Target, a contact-dependent growth inhibition system immunity protein from Vibrio sp. MACH09 (possibly just one domain of it): MSSVFKYLVESYFYQDWRYEYNSSKELIESFAMSEELDTVTEVKNELMTLSSTSVPPQGFINNLGGNFRPVSEGQSVEEWILMVIEQLDKKNTQSN

Starting design, a 65-residue minibinder: SLDPSGMSADEIYAEAVRIYKSGSPSEKRYLEPLAQQYKKLAEEEGTQEAYKKARELFRFVYKAN

The predicted pose of the binder on its target:
């Protein structure tokens, strides 16, 4: 697992993250707005690689934070990853 | 060696900032244990200010790697 994805999970998906964000999509939008372009791009690229080569295990995400599961928002892990990639790509394009 | 479990939140934050800005490579290995302990204390406090500091420390962990 990359250090940048671990950073996202550990620092944004903290215990009380739903107090700050209404959804994981809103959280990702905040990440894209708050972080340097190279950090955002690195997360996007790693998720694109994971999406193209394997299905990331839910235990991987839970083991890093344990405070969010995509199914709680009606998404599979794969669907969630594609949504995140879309948000990061859209924000990079619009923010430049 | 550094044992963050006995440190206050302010002590952890100050030590992590020092290590990130001017610490040796061997000291930078302690950034993650410091960030994890700070996060535990932030969860006990429950304020957004504490969580923002925890986020900064995890940014140090990511940037130092």
């Amino acid at each position: 697992m990359s250090s940048v994805f671990k950073y996202l999970v550990e620092s944004y998906f903290y215990q009380d993250w739903r107090y700050e964000y209404n959804s994981s999509k809103e959280l990702i939008e905040s990440f894209a707005m708050s972080e340097e372009l190279d950090t955002v791009t690195e997360v996007k690229n790693e998720l694109m690689t994971l999406s193209s080569t394997s299905v990331p295990p839910q235990g991987f995400i839970n083991n890093l934070g344990g405070n969010f599961r995509p199914v709680s928002e009606g998404q599979s892990v794969e669907e969630w990853i594609l949504m995140v990639i879309e948000q990061l790509d859209k924000k990079n394009t619009q923010s430049n | 060696s550094l044992d963050p479990s006995g440190m206050s939140a302010d002590e952890i934050y100050a030590e992590a900032v020092r290590i990130y800005k001017s610490g040796s490579p061997s000291e930078k290995r302690y950034l993650e244990p410091l960030a994890q302990q700070y996060k535990k204390l932030a969860e006990e406090e429950g304020t957004q200010e504490a969580y923002k500091k925890a986020r900064e420390l995890f940014r140090f962990v990511y940037k130092a790697n």

The site is mostly helical and distinctly acidic. The target's helices supply S3, V4, K6, Y7, E10, S11, Y12, E20, D38 and T39, and its loops add Y14, Q15, D16, Y21, E35 and E36. The binder meets it with E32, Q36, K39 and E43 from helix 2, and Y51, R55, F58, R59, Y62 and K63 from helix 3.

Every structure and outcome below is computed, and none is measured. Each variant is built on the incumbent, the best design so far, and compared with it.

Here F58I is predicted to lower binding. The binder's F58, on helix 3, lies against the target's Y7 and E10, but the isoleucine variant has no reliable docked structure, so its contacts can't be read. Isoleucine is still hydrophobic, but it is smaller and branches right beside the backbone, which may be an awkward shape for this spot.

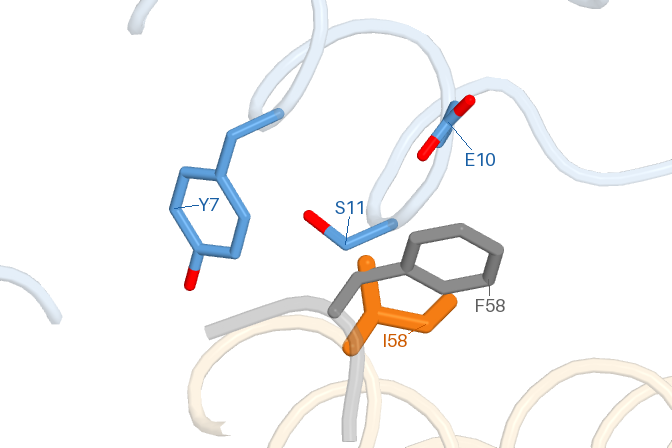
F58I beside the target's Y7, E10 and S11, with the old side chain in gray, the new one in orange and target residues in blue. Here and below, any dashes link polar atoms that lie close in one sampled model; the description keeps to bonds found in a majority of the models.

With R59E, the binder is expected to hold the target more loosely. R59, also on helix 3, rests on the target's Y7, hydrogen bonds to it and forms a salt bridge with E35. The variant's placement is uncertain, but reversing the charge would put a carboxylate near E35, probably turning attraction into repulsion.

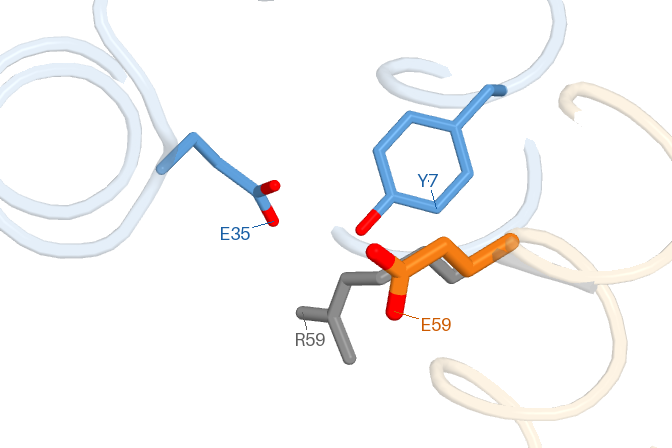
R59E with the target's Y7 and E35.

For the G46Y variant, the predicted strength of binding shrinks. G46 sits in the loop between the binder's helices 2 and 3, just grazing the target's D16, and no dependable complex emerges with tyrosine. So slight a contact explains little. The loop may need glycine's backbone freedom, or there may be no room for a ring.

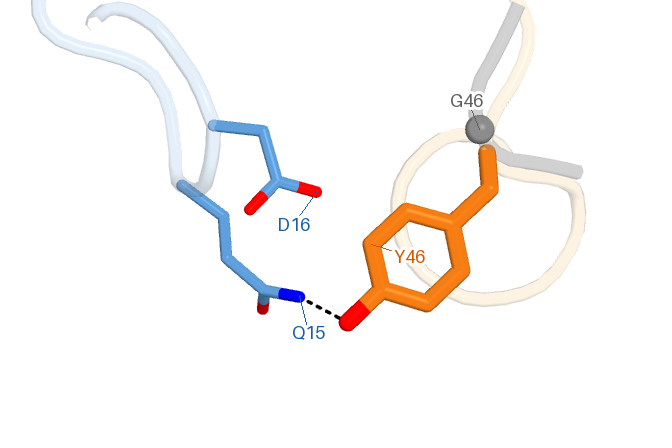
G46Y near the target's Q15 and D16.

Here E43I+F58H lowers predicted binding sharply. In the incumbent, E43 on helix 2 leans on the target's Q15, while F58 covers Y7 and E10. The variant can't be placed with confidence. A polar histidine may cover that surface poorly, and isoleucine may be a bad neighbour for Q15, but the two effects can't be separated.

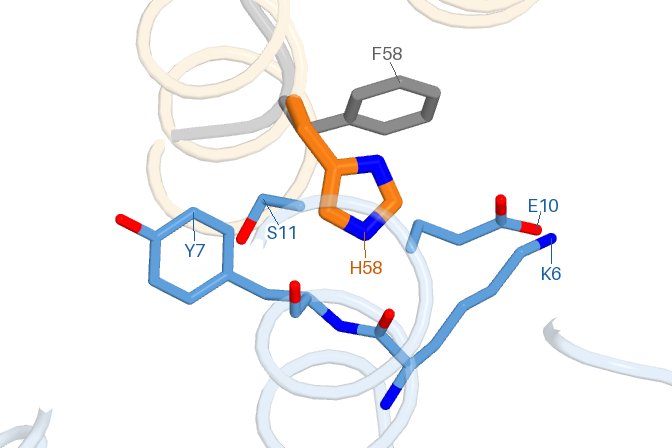
F58H, with the variant overlaid on the earlier design's pose, beside the target's K6, Y7, E10 and S11.

F58E+Y62K gives a binder modelled to bind more loosely, again without a trustworthy structure. Besides F58, it removes Y62, a helix 3 ring that spreads across the target's S3, V4, Y7, T39 and E42 and hydrogen bonds to E42. Both aromatic neighbours of the target's Y7 become charged, and the new glutamate would sit near its E10. Either mutation could be responsible.

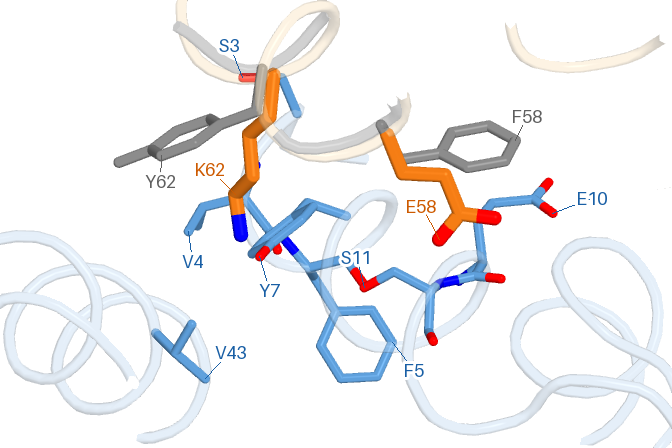
F58E+Y62K, overlaid on the earlier design's pose, with the target's S3, V4, F5, Y7, E10, S11 and V43.

For the F58L variant, the computed strength of binding grows. Leucine keeps phenylalanine's contacts with the target's Y7 and E10 and also reaches S11, so a ring is evidently not required. Leucine and isoleucine have the same atoms yet go opposite ways, which suggests that shape matters: leucine branches farther from the backbone and sits more comfortably in a helix. F58L becomes the incumbent.

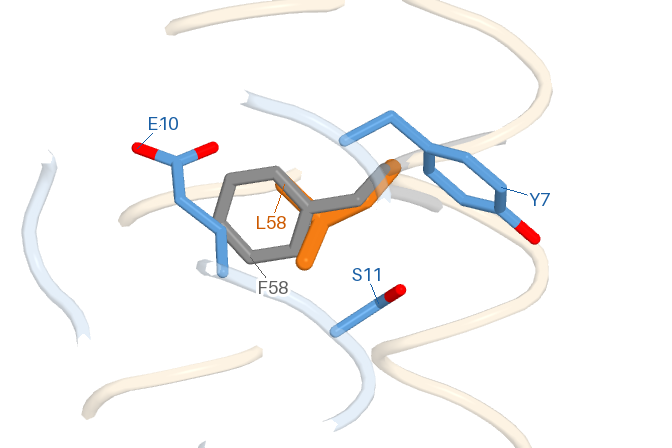
F58L against the target's Y7, E10 and S11.

Here R59S is predicted to weaken binding. Serine still touches the target's Y7, but the hydrogen bond to it and the salt bridge with E35 are gone. The binder's K63 also loses a hydrogen bond to the target's T39. Serine brings no negative charge, so repulsion is unlikely to be the whole story at 59; arginine's own interactions seem to matter.

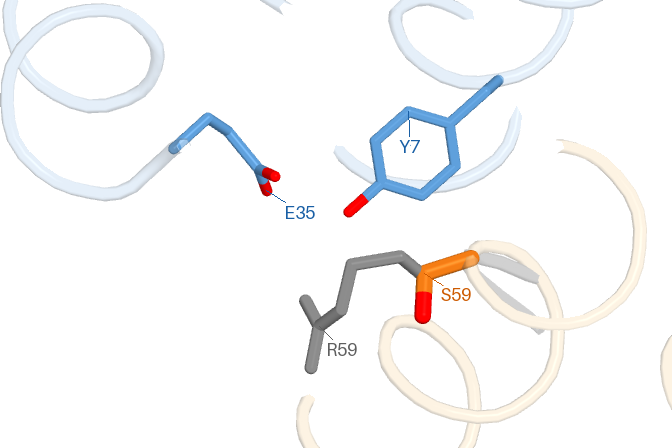
R59S alongside the target's Y7 and E35.

With K39E+R55Q, the binder is expected to hold the target far more loosely. K39 on helix 2 donates a hydrogen bond to the backbone of the target's E10. R55 on helix 3 lies across Y7, S11 and Y12, hydrogen bonds to the S11 backbone and pairs with E20. The variant has no credible docking. Removing two positive charges and adding a negative one is plausibly costly against an acidic surface, though the share of each mutation is unknown.

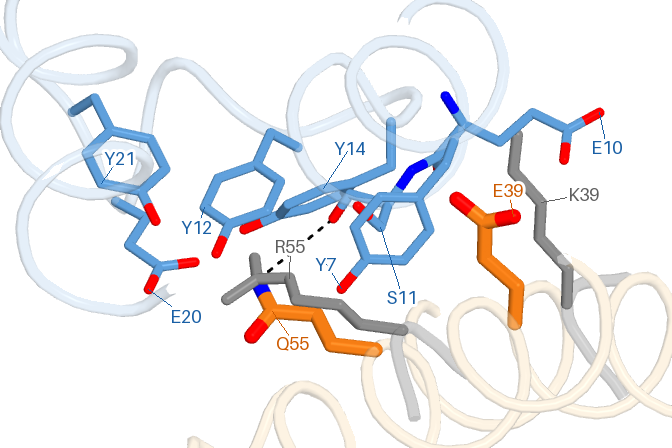
K39E+R55Q with the target's Y7, E10, S11, Y12, Y14, E20 and Y21.

For the Y51H+Y62L variant, the predicted strength of binding rises. Both mutations are on helix 3. H51 stays against the target's Y14 but gives up tyrosine's packing and hydrogen bond with D16. L62 keeps S3, V4 and Y7, while letting go of T39 and the hydrogen bond to E42. The interface only loses contacts at these positions, so they don't explain the gain, and this variant alone can't credit either mutation. Both are carried forward.

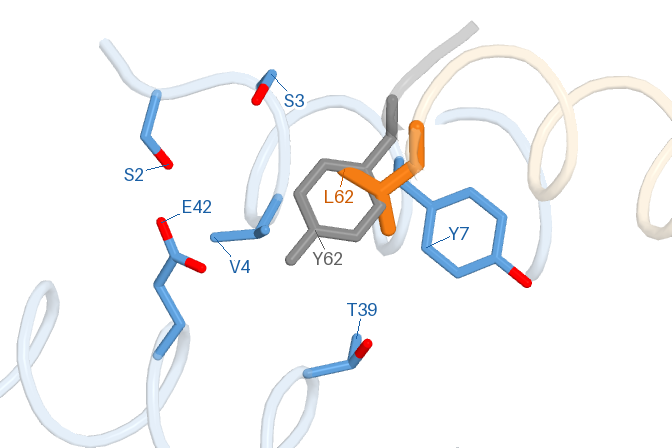
Y62L among the target's S2, S3, V4, Y7, T39 and E42.

Here R59L lowers modelled binding. Leucine maintains contact with the target's Y7 but can neither hydrogen bond to it nor pair with E35. Farther away, the binder's K39 loses its hydrogen bond to the E10 backbone, and its Q48 comes off the target's E20. Hydrophobic contact alone appears to be a poor substitute for arginine.

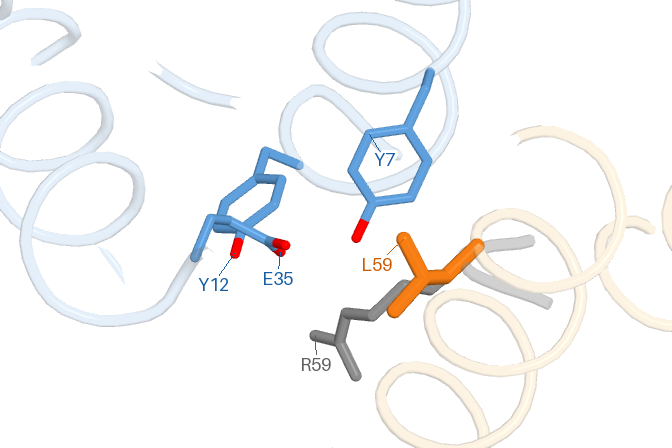
R59L with the target's Y7, Y12 and E35.

The reversion L62Y is predicted to bind about as well as the incumbent. Tyrosine keeps the target's S3, V4 and Y7 and recovers T39 and E42, hydrogen bond included, with no clear benefit. The patch the two side chains share is probably what counts. Since position 62 makes so little difference, Y51H is the likely source of the earlier gain. L62 stays.

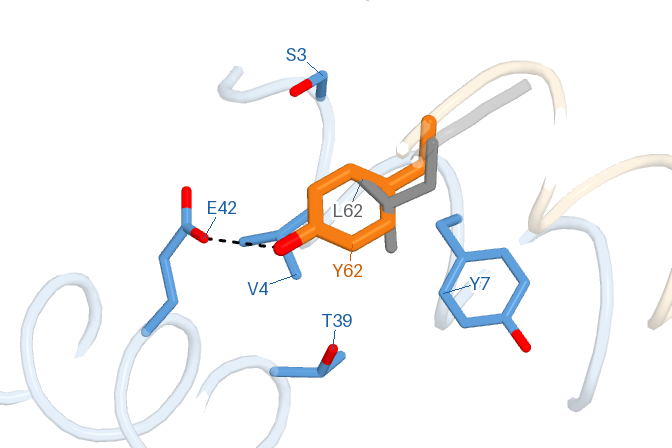
L62Y with the target's S3, V4, Y7, T39 and E42.

For the R59F+K63R variant, the expected strength of binding falls. F59 rests on the target's Y7 without the hydrogen bond or the E35 salt bridge. Near the end of helix 3, K63 pairs with the target's E36 and D38 and hydrogen bonds to T39, whereas R63 keeps only the T39 bond despite having the same charge. The binder's R55 also loses its bond to the S11 backbone. The result fits the other replacements of R59, so it doesn't establish that K63R is harmful by itself.

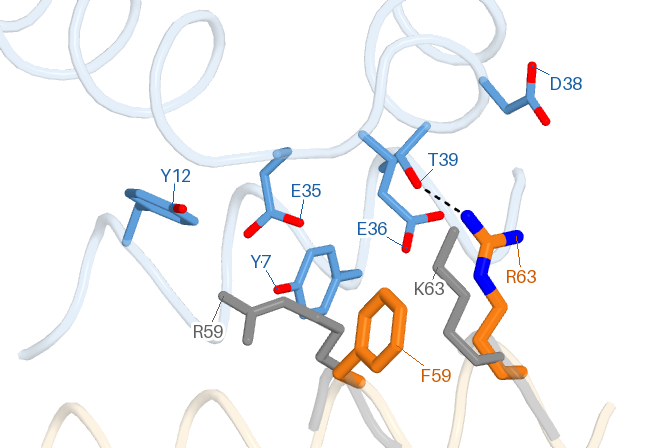
R59F+K63R with the target's Y7, Y12, E35, E36, D38 and T39.

Here Q48L raises predicted binding. Position 48, at the start of the binder's helix 3, lies against the target's E20 both before and after, so no new partner accounts for the result. Leucine may fit better along the nonpolar stem of that glutamate, or it may steady the helix. Q48L joins the incumbent.

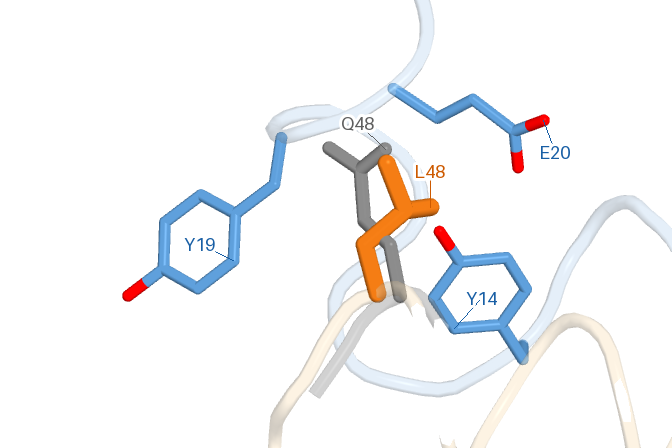
Q48L near the target's Y14, Y19 and E20.

With R59Q, the binder is modelled to bind much more loosely. Glutamine can donate hydrogen bonds, but here it merely touches the target's Y7, making no bond to it and no salt bridge with E35. Polarity without arginine's reach and charge seems insufficient. Serine and leucine lose the same interactions, so the contacts don't say why this drop is larger.

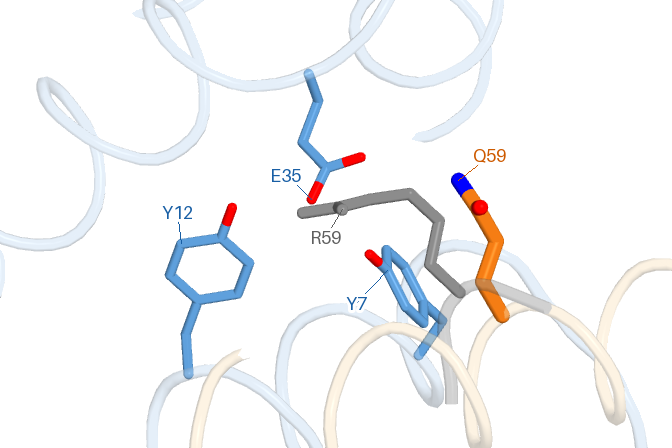
R59Q beside the target's Y7, Y12 and E35.

For the Q36M variant, the computed strength of binding shrinks. Q36, on the binder's helix 2, hydrogen bonds to the target's E10, while methionine only brushes it. The binder's K39 picks up a salt bridge with E10, but that apparently doesn't compensate. This side of E10 seems to prefer a polar partner.

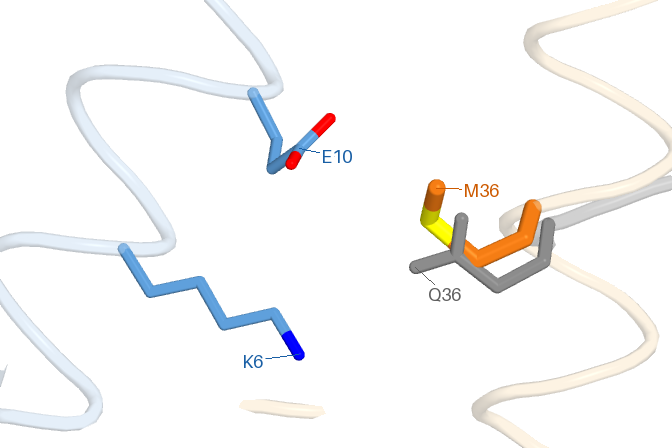
Q36M with the target's K6 and E10.

Here K52H is predicted to strengthen binding. K52, on helix 3, hardly reaches the target's E20, whereas histidine settles against it and forms a hydrogen bond. The binder's R55 also regains contact with the target's Y7. A well-placed donor appears to be worth more here than a positive charge that scarcely engages. K52H is kept.

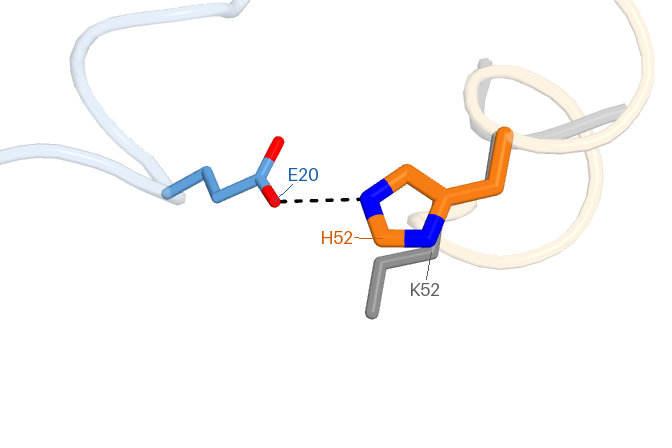
K52H with the target's E20.

That leaves Q48L+Y51H+K52H+F58L+Y62L as the overall best design. Its interface is modelled with confidence, and it is predicted to bind far better than the starting design.

Final sequence: SLDPSGMSADEIYAEAVRIYKSGSPSEKRYLEPLAQQYKKLAEEEGTLEAHHKARELLRFVLKAN

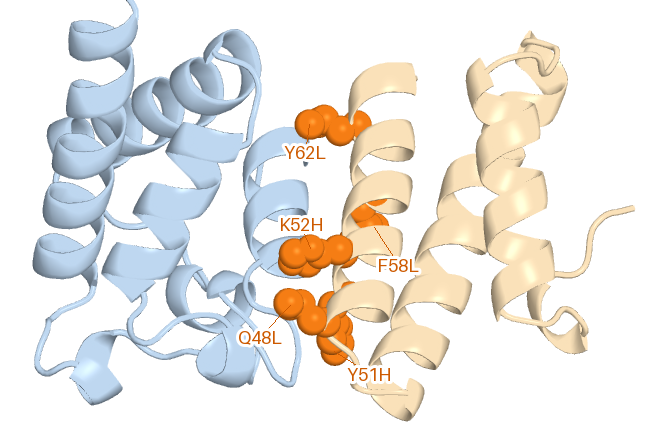
The whole final complex, with the target in pale blue, the binder in pale orange and the side chains that differ from the start as orange spheres.

What the predictions favor is a helix 3 that surrounds the target's Y7 with well-fitted nonpolar surface and meets the nearby acids with precisely placed donors. Arginine at binder position 59 is the clearest preference, since it engages both Y7 and E35 and every variant replacing it does worse. Position 58 favors leucine over phenylalanine or isoleucine, while 62 accepts leucine or tyrosine over the target's S3, V4 and Y7. Around the target's Y14 and E20, the favored binder residues are leucine at 48, a hydrogen-bonding histidine at 52 and, by inference, histidine at 51.

The predictions also favor keeping a donor at binder position 36 for the target's E10, and glycine rather than tyrosine at 46. The binder's K39, R55 and K63 suit this acidic surface and are worth retaining, although each is only changed in a pair. Its E32 pairs with the target's K6 but is untested. The things to avoid are trading away R59, stripping positive charge or adding acids opposite the target's glutamates, and putting polar or charged side chains at 58, though that last caution also rests on paired mutations.